# An antibody Fv against a DUF2635 domain-containing protein

The binder covered a short helix and its neighbouring loops on a DUF2635 domain-containing protein from Pseudomonadota, a surface where exposed hydrophobic side chains lay among charged ones.

Target sequence: MRVYPAPGLLCRDPVKKDLLPESGRDVSDNDLFWQRRLADGDVVTTPPKSTSAVTSATFRSNDE

Starting Fv: VH: QVQLVQSGAEVKKPGSSVKVSCKASGGTSRRYTISWVRQAPGQGLEYLGEVNPNNGYTNYNKKFKGRVTITADKSTSTAYMELSSLRSEDTAVYYCAREDFDADYDDYGLEYWGQGTMVTVSS VL: DVVMTQSPLSLPVTLGQPASISCRSSQSLLYGDDDNELNWFQQRPGQSPRRLIYKASDRDSGVPDRFSGSGSGTDFTLKISRVEAEDVGVYYCMQSYQLPYTFGQGTKLEIK

In silico complex, binder last:
């Protein structure tokens, strides 16, 4: 699944030791940390509309 | 002082459904899940799934695909597990368990357990 | 799913002697280089499971200090330094690294 920070929130990635980018990150569907962030409402699986001013290509390494 | 109190024992026929309740009380955490775990007679423990009572978000063990539904009523602090299309091999004690969690504190485990509900499926 | 394998499955012990239970996971339970998401439960005859240990080595409140957990990655151990009569029951390891949670087969501890 791909996870995105909920609008106005910052979420630290405990494996990569960074902040979850607004463009999102692919994670295992079974990952308990991210499932709990979904359950909390701290992350979402649909790109938030409030962050749509930046294209997904800009956040996906620009190789597209 | 978290307490989990489950509904009473049930005897069911094959093909029917059962709905077990779990009322939670006490505790200081606002962030928790209610999970369901079963134990067939003389057997080990098997995780069925969980619900976040605040928003109804669920996770299911795919082994029970389409047969288990877990819900919560936030106003009564009660979670429910419904198992449909019952078979004799569904005869087990069904436990609810609570796991407290925090965005910054990552203590994932089933700390608090209900007393169990025996569900017997027989013709 | 993560497969959890316990040994031994049956553990007869003399009162006052140590006991040791092994649990092995099919993949590492170390999350983010921080914590091993491994739990130990005790189930006394006729009772609900009771958590003894979380994060491989942290004792729950009210658990006697004769219970200790150790291990990392894929290999974990529960030790009882001096077995008492009240310790009779079945012990389960459980991984909480990923969904679904999975349990070992259980180890039945008996007094010989």
């Amino acid at each position: 699944m791909r996870v995105y920070p909920a609008p106005g929130l910052l979420c630290r990635d405990p494996v990569k030791k960074d902040l979850l980018p607004e463009s999102g990150r692919d994670v295992s569907d079974n990952d308990l940390f991210w499932q709990r962030r979904l359950a909390d409402g701290d992350v979402v699986t649909t790109p938030p509309k409030s962050t749509s001013a930046v294209t997904s290509a800009t956040f996906r390494s620009n190789d597209e | 002082q978290v307490q989990l109190v489950q509904s009473g024992a049930e005897v069911k026929k094959p093909g029917s459904s059962v709905k077990v309740s779990c009322k939670a009380s006490g505790g200081t955490s606002r962030r928790y899940t209610i999970s369901w775990v079963r134990q067939a007679p003389g057997q080990g423990l098997e995780y069925l799934g969980e619900v976040n009572p605040n928003n109804g978000y669920t996770n299911y063990n795919k082994k029970f695909k389409g047969r288990v539904t877990i819900t919560a009523d936030k106003s009564t602090s009660t979670a429910y597990m419904e198992l449909s299309s019952l078979r004799s091999e569904d005869t087990a004690v069904y436990y609810c368990a609570r796991e407290d969690f925090d965005a910054d504190y990552d203590d994932y485990g089933l700390e608090y357990w209900g007393q169990g509900t025996m569900v017997t499926v027989s013709s | 799913d993560v497969v959890m394998t316990q040994s031994p499955l049956s553990l007869p012990v003399t009162l006052g002697q140590p006991a040791s239970i092994s649990c092995r996971s099919s993949q590492s339970l170390l999350y983010g280089d921080d914590d091993n998401e491994l739990n130990w439960f005790q189930q006394r005859p006729g009772q609900s499971p009771r958590r003894l240990i979380y994060k491989a080595s942290d004792r729950d409140s009210g658990v006697p200090d004769r219970f200790s957990g150790s291990g990392s990655g894929t290999d974990f151990t529960l030790k009882i330094s001096r077995v008492e009569a009240e310790d009779v029951g079945v012990y389960y390891c459980m991984q909480s690294y990923q969904l679904p949670y999975t349990f070992g087969q259980g180890t039945k501890l008996e007094i010989k």

All structures and outcomes here were computed by a prediction model, not measured, and real binding may differ. Numbering is sequential along each chain, not an antibody scheme. Binder residues carry VH or VL, and all others belong to the target.

At the start, VH Glu50 and VH Glu99 formed salt bridges with Arg36, and VH Arg31 paired with Asp40 and Asp42. VL supplied much of the packing around Leu32 and Phe33. Each step was made on the running best, initially this design.

## The CDR loops around Leu32 and Phe33

Step 1 combined VH D102E with VL G32E. VH Asp102, in CDR-H3, had grazed Arg37, while the backbone of VL Gly32, in CDR-L1, had hydrogen-bonded to Lys17. The pair ranked worse than the start. No reliable pose emerged, and neither mutation could be singled out.

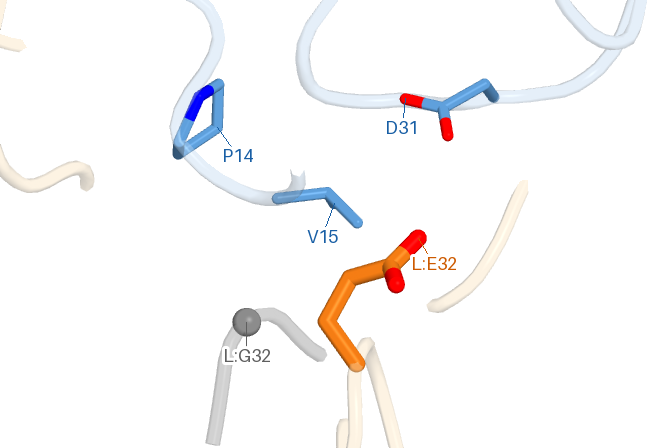
VL G32E near Pro14, Val15 and Asp31, with the old side chain gray, the new one orange and target residues blue. Dashes in these pictures mark polar contacts in a single prediction; the text counts only contacts that most of the models share.

In step 2, VH Y108D replaced a CDR-H3 tyrosine that lay against Leu32 and Arg36. Predicted binding was essentially unchanged, and the start was kept. The aspartate still reached Leu32, although VH Arg31 lost its salt bridge with Asp42. The ring appeared dispensable.

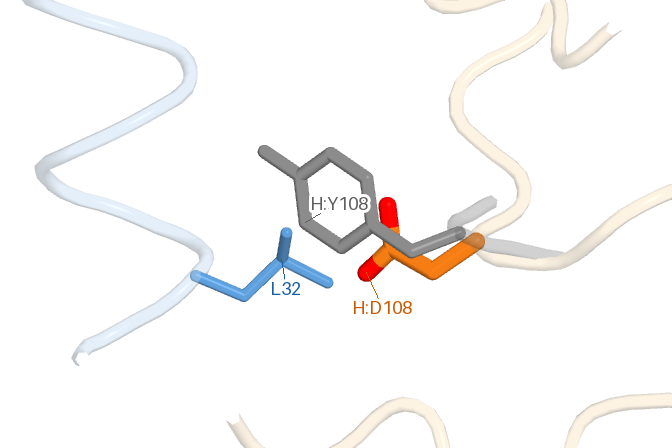
VH Y108D beside Leu32, with the old binder laid onto the new pose.

Step 3 paired VH N52W with VL Y31F. VH Asn52, in CDR-H2, had hydrogen-bonded to the Ala39 backbone. VL Tyr31, in CDR-L1, had rested against Pro14, Val15, Asp31 and Phe33 and hydrogen-bonded to Asp31. The calculation disfavored the variant and could not place it with confidence. The bulky indole, the missing hydroxyl or both may have been responsible.

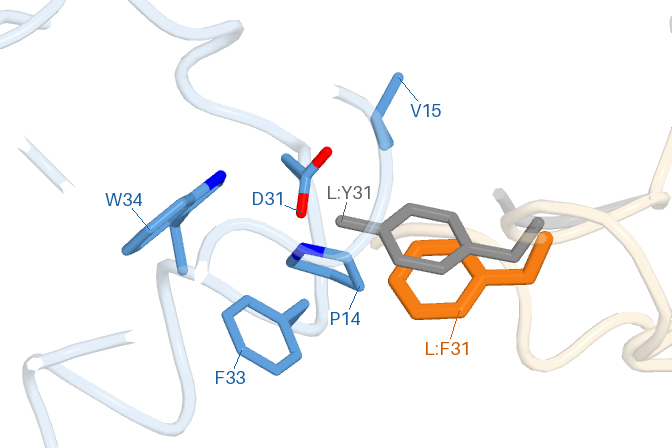
VL Y31F laid onto the earlier pose, among Pro14, Val15, Asp31, Phe33 and Trp34.

Step 4 made VH D102W, at the aspartate bordering Arg37, and VL Q98D, at a CDR-L3 glutamine that contacted Asn30. This variant underperformed in silico. Without a dependable pose, the cause stayed open.

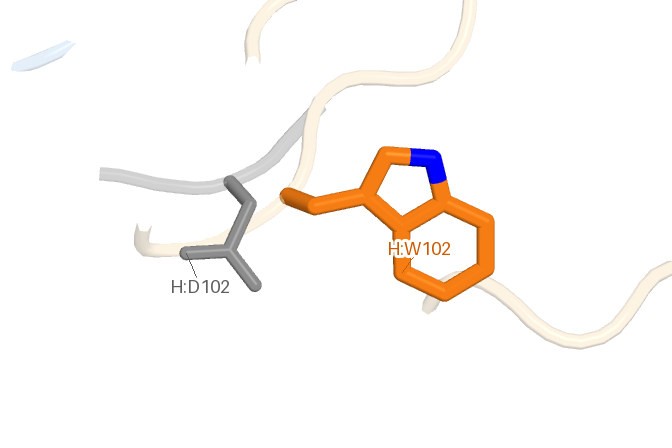
VH D102W, with no target residue close enough to draw.

Step 5, VH Y108I, exchanged the ring over Leu32 and Arg36 for a branched aliphatic group. It ranked about level with the start and was not kept. Isoleucine made no steady target contact, again suggesting that packing here contributed little.

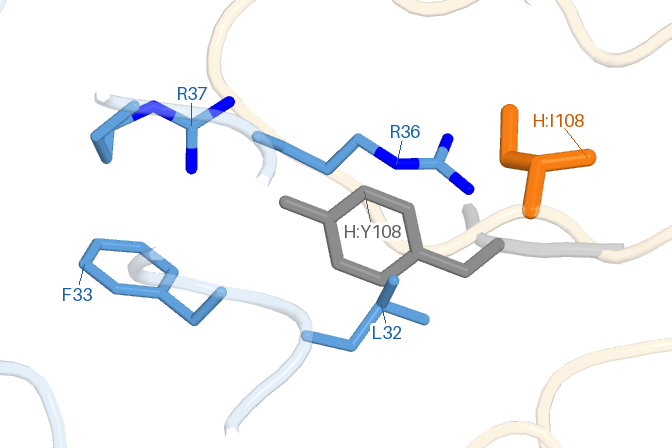
VH Y108I with Leu32, Phe33, Arg36 and Arg37.

Step 6 enlarged the same ring with VH Y108W. The calculation showed no real preference, so tyrosine stayed. Tryptophan covered Leu32 and Phe33 instead of Leu32 and Arg36. VH Asn52 and VH Asn55 gained hydrogen bonds to Asp40, while VH Asn52 released the Ala39 backbone and VH Tyr57 left Gln35 and Leu38. These changes may have offset one another.

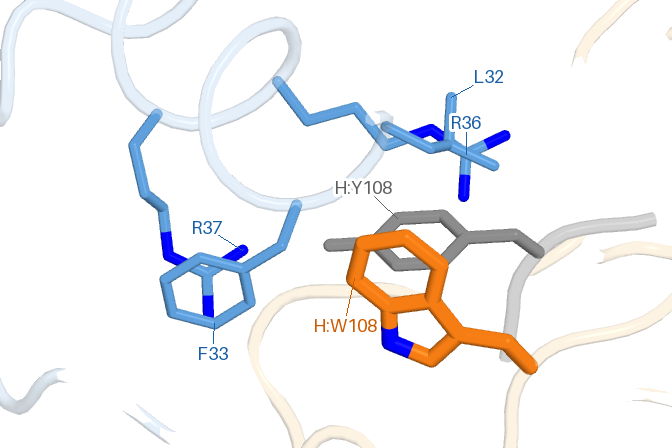
VH Y108W with Leu32, Phe33, Arg36 and Arg37.

Step 7 made VL Y31L alone, replacing the tyrosine that spanned Pro14, Val15, Asp31 and Phe33. Predicted binding was reduced, and the pose became uncertain. Leucine is hydrophobic but has neither a flat ring nor a hydroxyl for Asp31, so this site probably needed more than a nonpolar side chain.

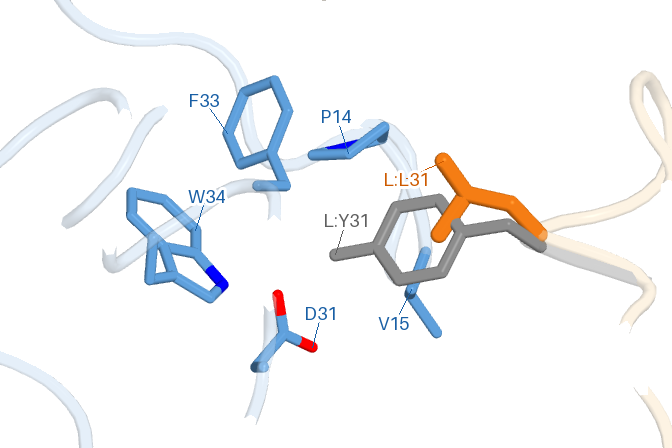
VL Y31L laid onto the earlier pose, among Pro14, Val15, Asp31, Phe33 and Trp34.

## CDR-H3 and its neighbours along the helix

Step 8 changed adjacent residues with VH F101Y and VH D102G. The phenylalanine had packed against Arg36 and Asp40, and the aspartate had only brushed Arg37. The variant ranked far better and became the running best.

VH Tyr101 kept the packing and added a hydrogen bond to Asp40. The backbones of VH Gly102 and VH Ala103 hydrogen-bonded to Arg37, VH Asp106 formed a salt bridge with it, and VH Tyr108 bonded to the Phe33 backbone. VH Asn52 lost its bond to Ala39, and VH Tyr57 its contacts with Gln35 and Leu38. Plausibly the hydroxyl suited the Asp40 carboxylate while glycine let the loop settle around Arg37, but neither mutation was tested alone.

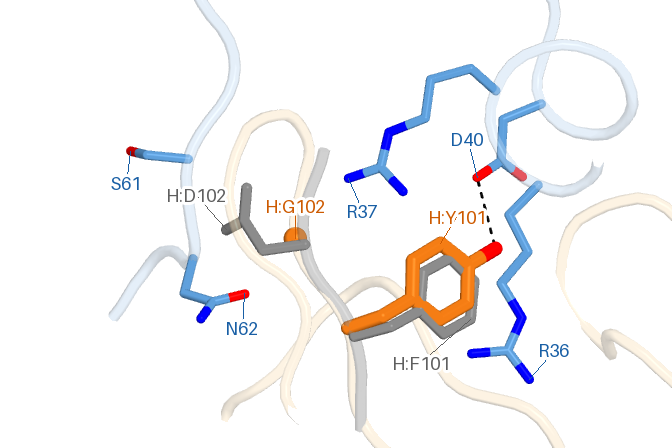
VH F101Y and VH D102G near Arg36, Arg37 and Asp40, with the old binder laid onto the new pose.

Step 9 added VH D104L and VL Y31M to that design. VH Asp104 had lightly touched Arg12, Phe33 and Arg37, and VL Tyr31 still had its packing and its bond to Asp31. The calculation strongly disfavored the pair, giving no trustworthy pose. Loss of the tyrosine was a likely cause given step 7, though the VH mutation may have contributed.

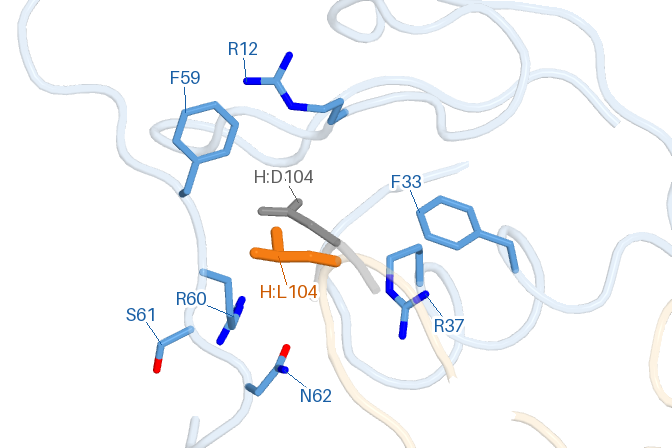
VH D104L with Arg12, Phe33, Arg37 and the stretch from Phe59 to Asn62.

Step 10, VH D106K, reversed the charge of the CDR-H3 residue salt-bridged to Arg37. Predicted binding improved, and the mutation joined the running best. The lysine lay against Phe33, and VH Tyr108 traded its bond to the Phe33 backbone for packing on that residue. Lysine's long aliphatic stem may have covered the aromatic ring well enough to outweigh the lost salt bridge.

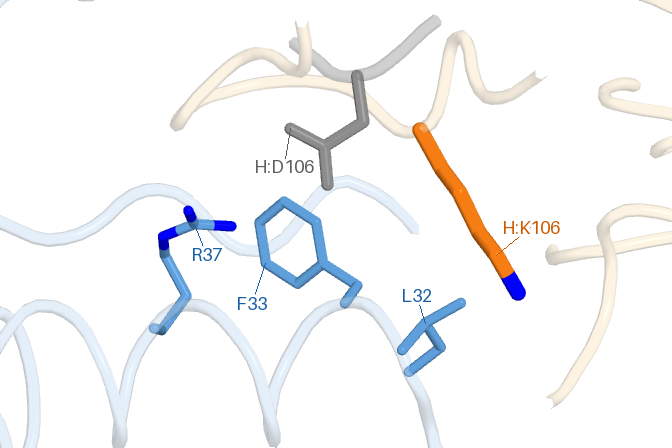
VH D106K with Leu32, Phe33 and Arg37.

In step 11, VH N55S shortened a CDR-H2 asparagine that contacted Ala39 and hydrogen-bonded to its backbone and to Asp40. The ranking hardly moved, and asparagine was retained. Serine only skimmed those residues, and VH Arg30 came near the like-charged Arg60. A new hydrogen bond from VH Asn52 to Asp40 and a salt bridge from VH Asp104 to Arg12 perhaps compensated.

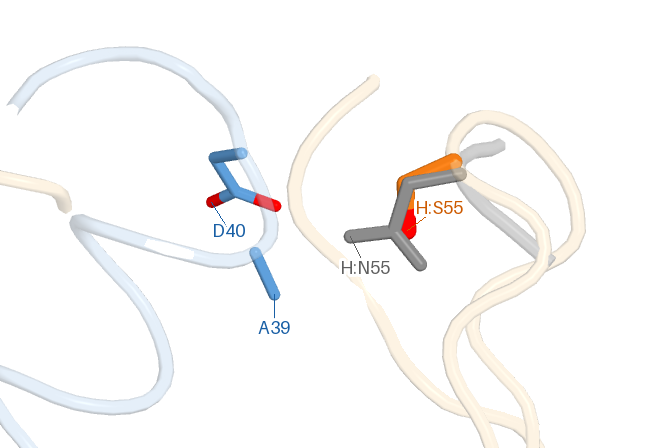
VH N55S beside Ala39 and Asp40.

Step 12 introduced VH Y108K and VL Y31K. The VH tyrosine had covered Leu32, Phe33 and Arg36, and the VL tyrosine had covered Val15, Asp31 and Phe33 while bonding to Asp31. The variant underperformed in silico by a wide margin. VH Lys108 held no steady contact, and VL Lys31 only grazed Asp31, Leu32 and Phe33. New packing appeared from VH Tyr105 to Pro14 and Phe33, and from VH Arg31 to Arg60. Earlier single mutations made the VL change the likelier cause, without clearing the other.

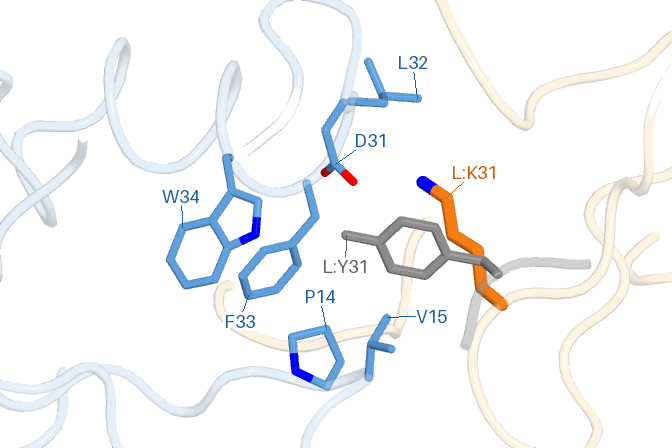
VL Y31K with Pro14, Val15 and the stretch from Asp31 to Trp34.

## The target's C-terminal tail

Step 13 combined VH R30H with VH Y105W. In the running best, VH Arg30 of CDR-H1 hydrogen-bonded to the backbones of Asn62 and Asp63 and lay along Asp63 and Glu64. VH Tyr105 made glancing contact with Pro14 and Phe33. Predicted binding stayed about the same, and neither was kept. Histidine reproduced the arginine's contacts, tryptophan brushed Phe33 and Asn62, and VH Asp104 settled against Arg12. The tail contacts apparently did not require arginine here.

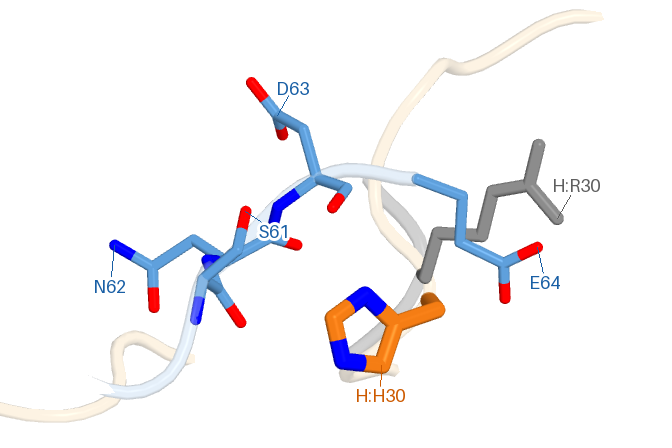
VH R30H alongside Ser61, Asn62, Asp63 and Glu64.

## CDR-L3 at Leu32

Step 14, VL L99F, put an aromatic ring where leucine had packed against Leu32. It ranked worse than the running best. Phenylalanine found no lasting target contact, perhaps because the larger, rigid ring did not fit where the branched side chain had.

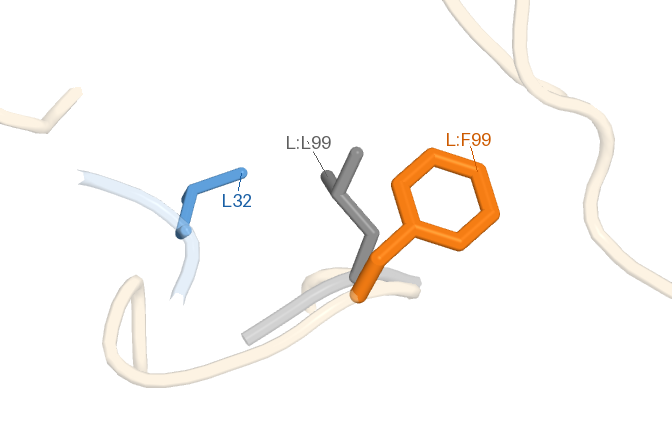
VL L99F near Leu32.

Step 15 made VL S96L, at a small residue just within reach of Leu32. Predicted binding was greatly reduced. The leucine still scarcely touched Leu32, and the pose shifted. VH Gly102 lost its bond to Arg37, and VH Asn55 lost its Ala39 packing and Asp40 bond, while VH Tyr57 regained Gln35 and Leu38 and VH Tyr105 met Arg37. The added bulk probably displaced the binder, disturbing contacts on the other chain.

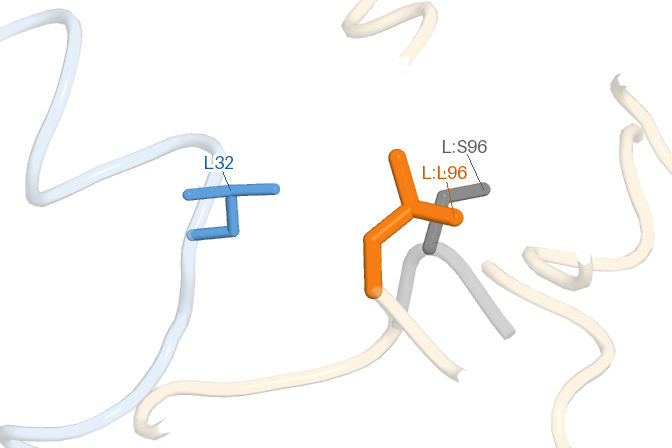
VL S96L near Leu32.

## VH against Arg36, Asp40 and Asp42

Step 16 made VH A103Y and VH D104T in CDR-H3. The alanine's backbone had bonded to Asn62, and the aspartate had grazed Arg12, Pro14 and Phe33. The calculation neither favored nor disfavored the pair, which was set aside. Tyrosine packed against Arg37, Asp42 and Arg60, bonded to the Leu10 backbone, and bonded through its own backbone to Arg37 and Asn62. Threonine stayed peripheral, VH Arg31 reached the Glu64 backbone, and VL Tyr31 regained Pro14. The richer contacts did not explain the level result.

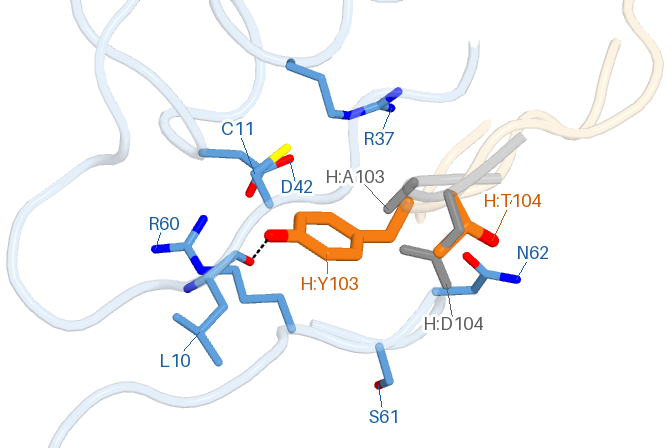
VH A103Y and VH D104T with Leu10, Arg37, Asp42, Arg60 and Asn62.

Step 17 paired VH R31E with VH A103Q. VH Arg31, in CDR-H1, had formed salt bridges with Asp40 and Asp42 and contacted Ser61 and Asn62, though it sat near Arg37. VH Ala103 had its backbone bond to Asn62. The variant underperformed in silico. Glutamate lay against the like-charged Asp40, while glutamine touched Cys11 and bonded to Asp42. VH Arg30 gained contacts with Arg60 and Ser61, but VH Tyr101 lost its packing with Asp40 and VH Tyr108 with Arg36. Replacing attraction with repulsion was the likely cost, although the charge reversal was not isolated.

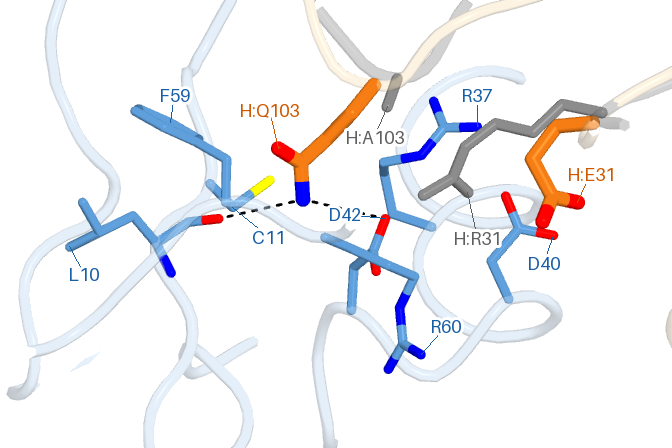
VH R31E and VH A103Q with Cys11, Arg37, Asp40, Asp42 and Arg60.

Step 18, VH E99T, replaced the CDR-H3 glutamate that paired with Arg36. The result ranked worse. Threonine hardly reached Arg36, and VH Asn55 lost its Ala39 packing and Asp40 bond. VH Arg31, VH Asn52 and VH Tyr57 gained contacts with Arg60, Ala39 and Gln35, respectively. A short, neutral side chain presumably could not stand in for the salt bridge.

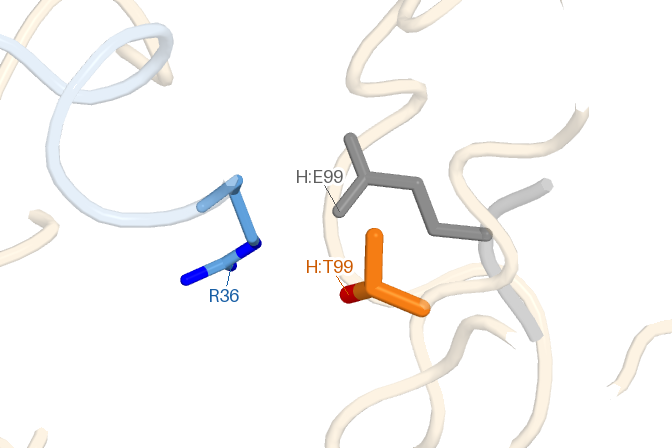
VH E99T beside Arg36.

## The whole interface

The best design overall came from step 10 and carried VH F101Y, VH D102G and VH D106K. It ranked far better than the start, with moderate confidence in its predicted interface.

Final Fv: VH: QVQLVQSGAEVKKPGSSVKVSCKASGGTSRRYTISWVRQAPGQGLEYLGEVNPNNGYTNYNKKFKGRVTITADKSTSTAYMELSSLRSEDTAVYYCAREDYGADYKDYGLEYWGQGTMVTVSS VL: DVVMTQSPLSLPVTLGQPASISCRSSQSLLYGDDDNELNWFQQRPGQSPRRLIYKASDRDSGVPDRFSGSGSGTDFTLKISRVEAEDVGVYYCMQSYQLPYTFGQGTKLEIK

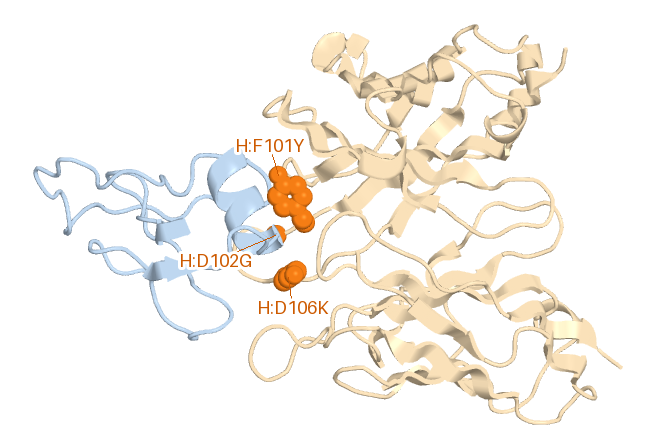
The final complex, with the target pale blue, the binder pale orange and the side chains that differ from the start as orange spheres.

Along the helix, the predictions favored complementary charge and hydrogen bonding: an acid at VH 99 facing Arg36, alongside the untested VH Glu50, and probably arginine at VH 31 facing Asp40 and Asp42. They strongly favored VH Tyr101 together with VH Gly102, offering a hydroxyl to Asp40 and backbone to Arg37. Around Leu32 and Phe33, they preferred tyrosine at VL 31, leucine at VL 99, a small residue at VL 96, and lysine over aspartate at VH 106.

The calculation tolerated several side chains at VH 108, serine at VH 55, and the paired changes at VH 30 and 105 and at VH 103 and 104, but added contacts there brought no gain. It argued against replacing VL Tyr31, adding bulk to CDR-L3 beside Leu32, removing the acid at VH 99, and probably placing an acid against Asp40.